The target was a rhodanese-like domain-containing protein from an Alphaproteobacteria bacterium. Its binding site was a patchwork of loops and short stretches of helix, mixing exposed backbone, hydrophobic side chains and positive charges.

Target sequence: MTHISTLNTAESLPYAGDVRADDAWQFMKHHVCALIDVRTPKEWSSVGVVDTSDAQSTNILLSLLFDNGVSNPDFATQLAHHVPDKDMPLFFLCKIGGRSARAAALATEMGYHHAYNIAHGFEGIEDSAGLRGTINGWKAEGLPWNMVR

The starting design was an 86-residue minibinder that met this site with two helices: GLEARKARLEAKIAELEGQHQVVVEKVLKLERRLEEEGGELSEEEIREIEERIEALEDIQDVLLDKIDENVIALFQTIYLINRAKQ

Backbone model:
């Protein structure tokens, strides 16, 4: 059972910490929190999304960058709208952990006290065949996800 | 050291972001041409423009992945720098 006090917090990062996908999932199953998927709509539709049906977390789809990589100018406003409670634990998710680290840092600047980055993201690194979802990340760890219809 | 590595990563990210911006501008220009001039272009000209957009979008995807990889490295370097200060 993962409690917020047992998540890897790091004063040395500009956000609360990098967390393993499995540790985030165990927390999400047992605690009210928010999952913020900062990938693009193309990624949601073509790669799939986390399945939170067995979790206590929300599943907020909020792009940090659009499909062409241009920043979402409304990201901060939309995050505050979705999660007005600054004490809400937030888990940021992207493809491999870069965009979500940026998003977690931004949320921390906005005053969120518990903004975590999910290490390795949804897909993780490429294997020797150039495929993702096989080495690390949400998919490779066997955590629940679905294709979006 | 770590500060030098941080600076190199910041410079690399800025370089990649500049390259990405150029690609975005090229795609938008081609998309506008199709939108504004498409009725005046031959079927072959339209196909050539669409193929170029697809090629540029593939480059865009590669650049975005490289940017993310360097951002991950940057935050790890920041972590190490700040940890060394405690």
């Amino acid at each position: 059972m993962t409690h917020i006090s047992t998540l890897n917090t790091a004063e040395s990062l500009p956000y609360a910490g990098d967390v393993r996908a499995d540790d985030a999932w165990q927390f999400m199953k047992h605690h009210v929190c928010a999952l913020i998927d900062v990938r693009t709509p193309k990624e949601w539709s073509s790669v799939g999304v986390v399945d939170t049906s067995d979790a206590q977390s929300t599943n907020i789809l909020l792009s940090l960058l659009f499909d062409n990589g241009v920043s979402n100018p409304d990201f901060a406003t939309q995050l505050a709208h979705h999660v007005p409670d600054k004490d809400m634990p937030l888990f940021f998710l992207c493809k491999i952990g870069g965009r979500s680290a940026r998003a977690a840092a931004l949320a921390t600047e906005m005053g969120y006290h518990h903004a975590y980055n999910i290490a390795h993201g949804f897909e993780g690194i490429e294997d020797s065949a150039g495929l993702r979802g096989t080495i690390n990340g949400w998919k490779a760890e066997g955590l629940p996800w679905n294709m979006v219809r | 050291g770590l500060e030098a590595r941080k600076a190199r990563l910041e410079a690399k990210i800025a370089e990649l972001e500049g390259q990405h911006q150029v690609v975005v501008e090229k795609v938008l220009k081609l998309e506008r041409r199709l939108e504004e001039e498409g009725g005046e272009l031959s079927e072959e000209e339209i196909r050539e423009i669409e193929e170029r957009i697809e090629a540029l979008e593939d480059i865009q995807d590669v650049l975005l992945d490289k940017i993310d990889e360097n951002v991950i490295a940057l935050f790890q370097t920041i972590y190490l720098i700040n940890r060394a200060k405690q």

All structures and binding effects here were computed, and none was measured in an experiment. Each round mutated the template, meaning the best design so far, and was compared with it. Mutations always refer to the binder.

The first round paired F75W with R83Y, both in the second helix. F75 lay against the target's P14, Y15, A101, R102 and A105, while R83 only grazed its S12. The variant was predicted to bind far less avidly than the template, and had no reliable pose. Tryptophan may have been too large for the phenylalanine's niche, though R83Y could have contributed.

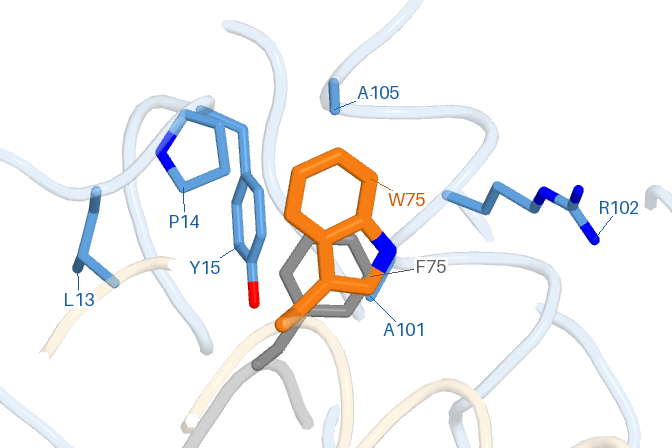
F75W near target P14, Y15, A101 and R102, with the old side chain gray, the new one orange and target residues blue. Here and below, any dashes link polar atoms that lie close in one sampled model; the description keeps to bonds found in a majority of the models.

Next came Q60Y and D68L. Q60 rested on the target's N68, while the binder's D68 sat against target I96 and G98 and formed a salt bridge with R99. The computed call was strongly unfavorable, and the binder could not be placed with confidence. Leucine is close to aspartate in size but uncharged, so losing the salt bridge was a plausible cause.

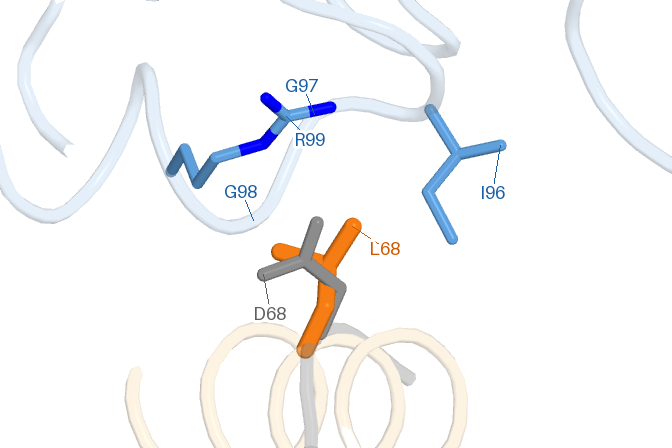
D68L beside target I96, G97, G98 and R99.

Round three combined D68P with Y79R, replacing the same aspartate and a tyrosine that covered the target's A10, S12 and L13. The model made this a large affinity-reducing change, with no trustworthy complex. Proline removes the charge and tends to disrupt a helix, while arginine gives up an aromatic face. Either could have been costly.

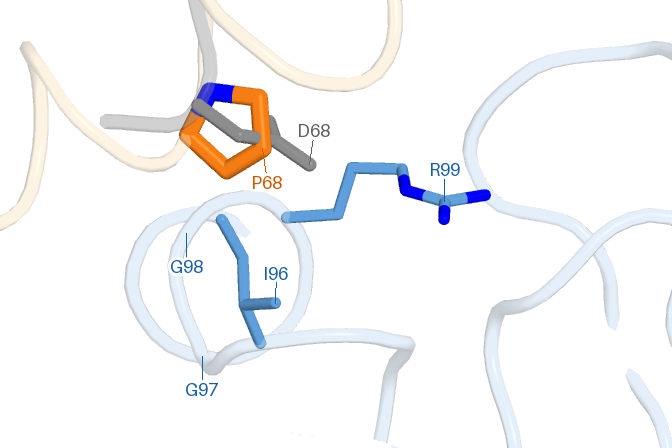
D68P beside target I96, G97, G98 and R99.

I78V and R83K lay toward the end of the second helix, where I78 brushed the target's S12 and P14, and R83 brushed S12. By prediction, the variant bound about as strongly as the template, which stayed unchanged. Both new residues still grazed S12. Conservative swaps at the rim probably had little to gain or lose.

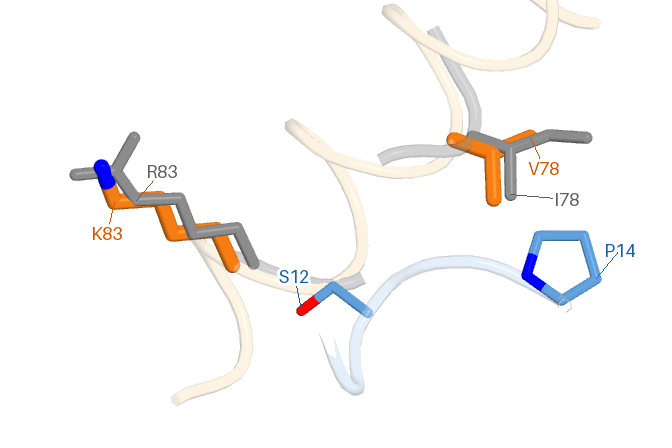
I78V and R83K near target S12 and P14.

Round five tried D68G and R83Q, replacing the partner of target R99 and the arginine at the rim. This binder was expected to hold the target much less avidly, and no dependable pose emerged. Given how little R83 touched, glycine was the likelier culprit, since it offers no charge and makes a helix more flexible.

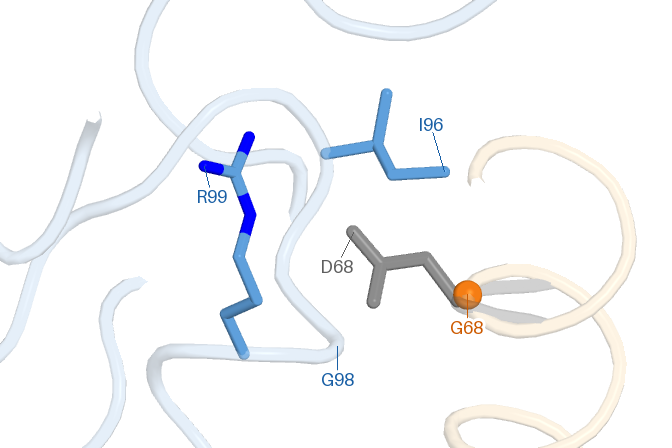
D68G beside target I96, G98 and R99.

D68S came with V71A. One helical turn beyond the aspartate, V71 lay on the target's G98 and R102. The prediction was heavily unfavorable, and the binding mode was uncertain. Serine can hydrogen-bond but cannot form a salt bridge, and alanine covers less surface than valine, so both mutations may have weakened this patch.

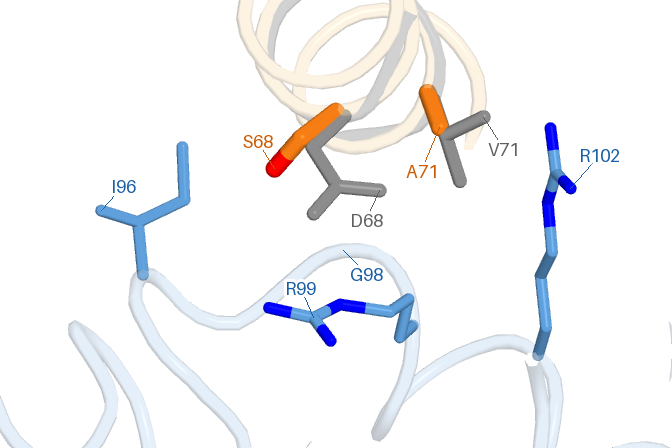
D68S and V71A facing target I96, G98, R99 and R102.

Round seven joined V24Y, at a first-helix position that skimmed the target's N68 and V70, with D68E at the salt bridge to R99. The pair was computed to be roughly affinity-neutral and was not kept. Y24 now leaned on those same target residues. E68 preserved the salt bridge and hydrogen-bonded to the backbone of target G98 and R99. This suggested that a carboxylate mattered more here than the exact length of the side chain.

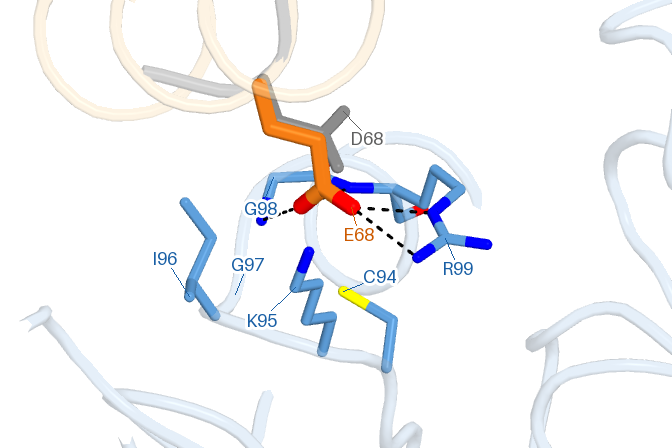
D68E beside the target stretch from C94 to R99.

E57I and I72V followed, both in the second helix. E57 had no lasting contact with the target, whereas I72 lay across its I96, G97 and G98. The variant was predicted to bind more strongly, and it became the template. I57 lightly touched the target's K42, D67 and N68, and V72 rested on G97 alone. The binder's Y79 also shifted from target A10 to N8.

A smaller side chain may have let the helix settle against the glycine-rich stretch, or removing E57 may have eased repulsion from target D67. The two mutations were not tested separately.

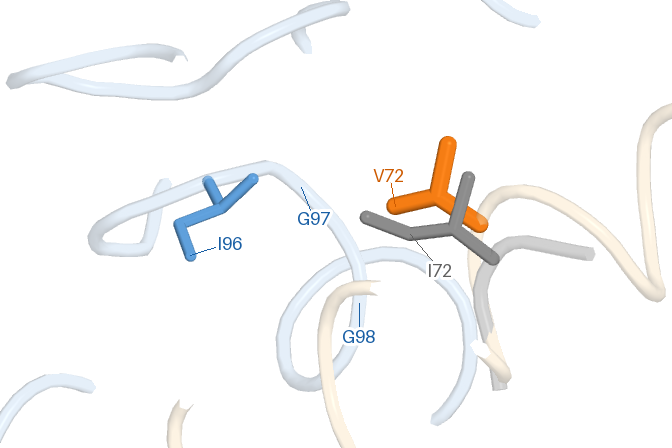
I72V over target I96, G97 and G98.

Round nine made E31V and V72L. E31, in the first helix, hydrogen-bonded to the target's N68, and V72 sat on its G97. Modelled binding was far less avid than the template's. V31 made no steady contact, L72 still lay on G97, and the binder's E69 picked up target I96. The lost hydrogen bond may have mattered, and leucine may have fitted awkwardly against the backbone, but the contacts did not fully explain so large a drop.

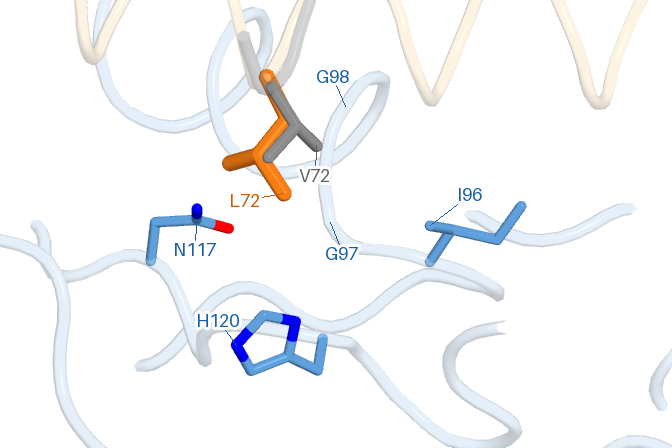
V72L near target I96, G97 and G98.

Then came D68R and V71Y. In this template, D68 touched target G98 and held R99 through both a salt bridge and a backbone hydrogen bond, while V71 lay on G98 and R102. The computed verdict was sharply unfavorable. The binder moved to a different pose, with R68 on target A101 and Y71 lacking a steady partner. Like charges facing each other and a bulky ring in a valine's space probably both worked against the original arrangement.

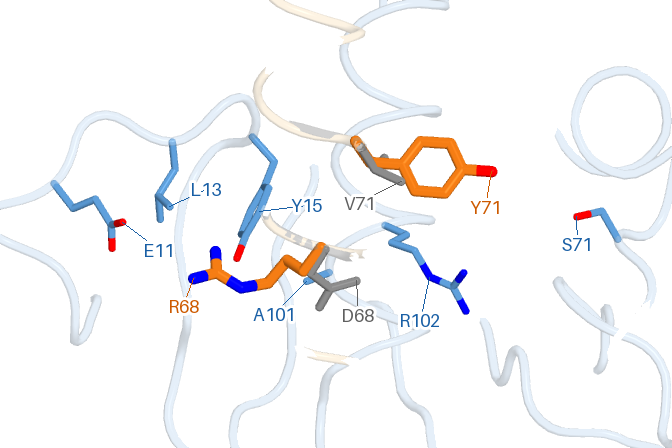
D68R and V71Y, shown with target E11, L13, Y15, A101 and R102.

Round eleven paired D68L with V71Y, again replacing the residues facing target G98, R99 and R102. This was predicted to reduce affinity greatly, and it yielded no credible pose. With no added positive charge this time, repulsion could not be blamed. The missing carboxylate, the tyrosine's bulk or both remained likely causes.

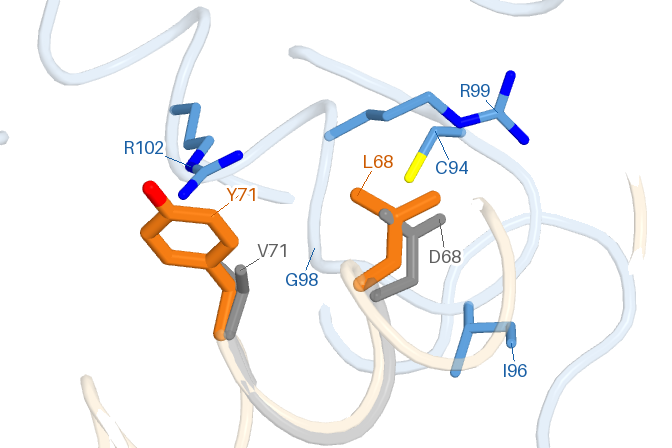
D68L and V71Y facing target I96, G98, R99 and R102.

E31L and E69D changed the glutamate that hydrogen-bonded to target N68 and another that just reached target I96 and R132. The variant was expected to bind less strongly. L31 had no stable contact, and D69 only grazed I96. Both hydrophobic replacements of E31 had now lost the hydrogen bond and fared worse, hinting that it was useful, although the shorter reach of D69 could also have counted.

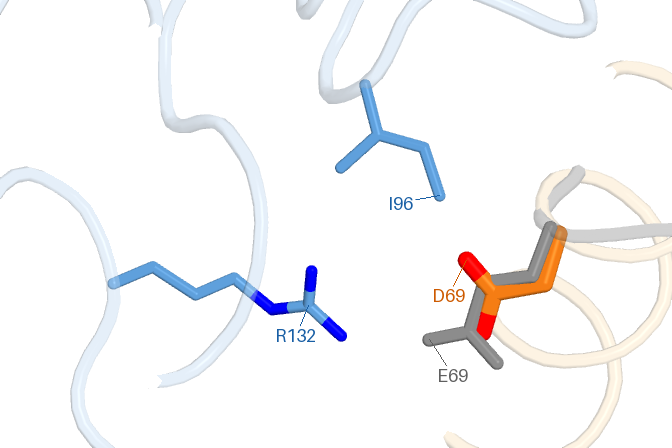
E69D near target I96 and R132.

Round thirteen introduced L28W and D65W. L28, in the first helix, rested on the target's V70. D65, in the second, touched its I96 and formed salt bridges with K95 and R132. Predicted avidity for the target fell steeply, and the model found no convincing pose. Two large rings may have crowded the interface, and tryptophan could not replace the aspartate's charge pairing.

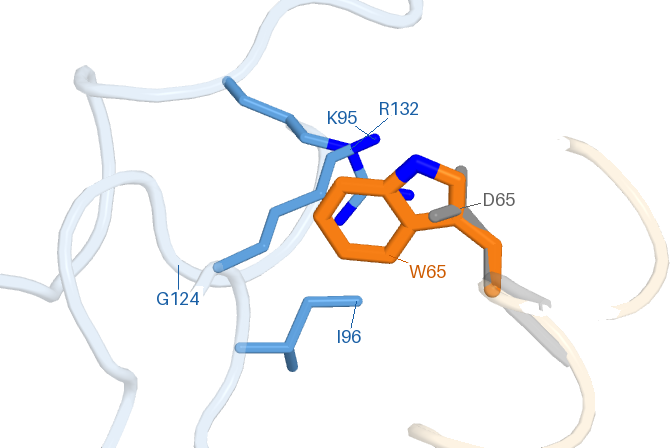
D65W near target K95, I96 and R132.

V27I and F75Y came next. V27 skimmed the target's N68 from the first helix, and F75 lay on its P14, Y15 and A101. The computed call was about neutral, so the template stayed. I27 sat more fully on target N68, while Y75 kept the phenylalanine's partners and added L13. The niche apparently accepted a six-membered ring with or without a hydroxyl.

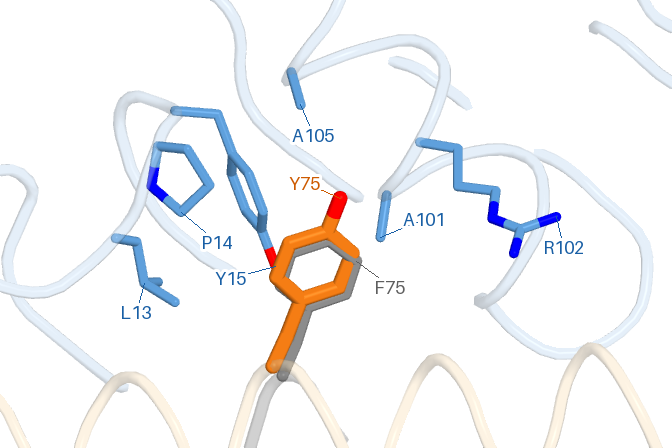
F75Y among target L13, P14, Y15, A101 and R102.

Round fifteen combined V27I, at the same light contact with target N68, with Q60L. In this template, Q60 hydrogen-bonded to the backbone of target D67. The model rated the pair affinity-enhancing, and both mutations were carried forward. I27 still only grazed target N68, but L60 rested against it. Elsewhere, the binder's D58 gained a salt bridge with target K42, and its L64 and D68 pressed against R99.

Leucine may have seated the helix better, outweighing the lost hydrogen bond. The earlier neutral round containing V27I pointed toward Q60L as the main contributor, without proving it.

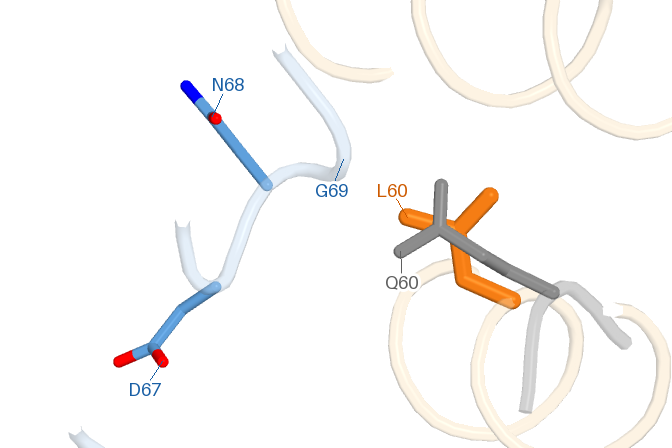
Q60L beside target D67, N68 and G69.

Round sixteen tried D68F and Q86E. D68 held target R99 by its side chain and backbone, and Q86, at the binder's tip, hydrogen-bonded to target S12. The variant was predicted to bind far less strongly and lacked a reliable pose. As with every other loss of the carboxylate at position 68, the broken pairing with R99 was a likely cause, though Q86E may have added to it.

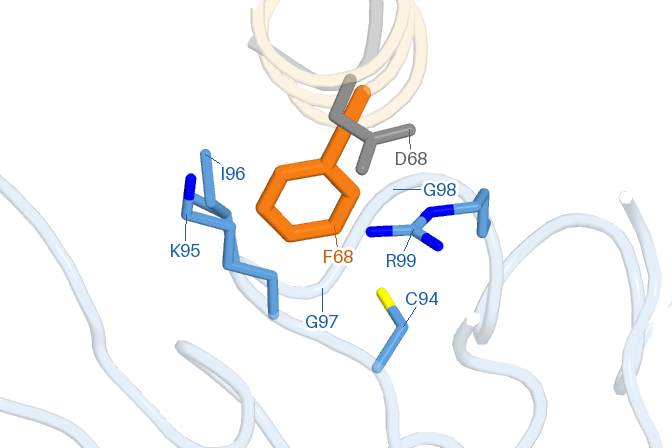
D68F beside the target stretch from C94 to R99.

The best design overall came from round fifteen and carried V27I, E57I, Q60L and I72V. It was predicted to bind far better than the starting design, with a confidently modelled interface.

Final sequence: GLEARKARLEAKIAELEGQHQVVVEKILKLERRLEEEGGELSEEEIREIEERIEALIDILDVLLDKIDENVVALFQTIYLINRAKQ

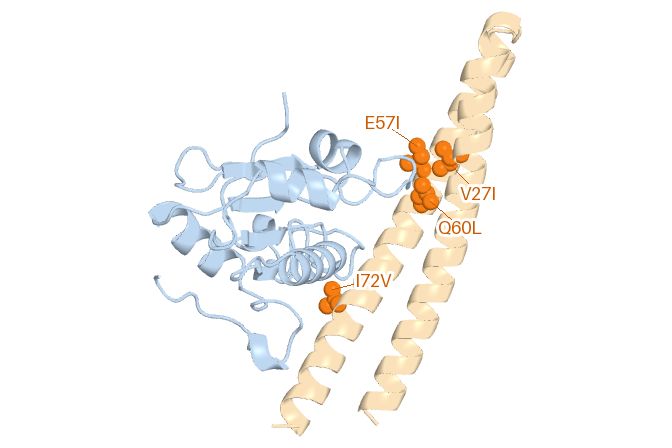
The final complex, with the target pale blue, the binder pale orange and side chains that differ from the start as orange spheres.

For this target, the predictions favored an acidic helix facing the site's positive charges. The clearest preference was for aspartate or glutamate at binder position 68, opposite target R99. Every variant without one fared far worse, although each carried a second mutation. In the final model, the binder's D65 and E69 also paired with target R132, D65 with K95, D58 and D61 with K42, and E17 with R102.

Around those charges, the predictions favored compact hydrophobic residues on the binder: valines at 71 and 72 over the target's glycines, leucine at 60 against target N68, and isoleucine at 57 on the rim. Position 75 accepted phenylalanine or tyrosine, while Y79 and the hydrogen-bonding E31 seemed worth keeping. With the caveat that mutations came in pairs, the models argued against tryptophan at 28, 65 or 75, tyrosine at 60 or 71, leucine at 72 and, most consistently, giving up the negative charge at 68.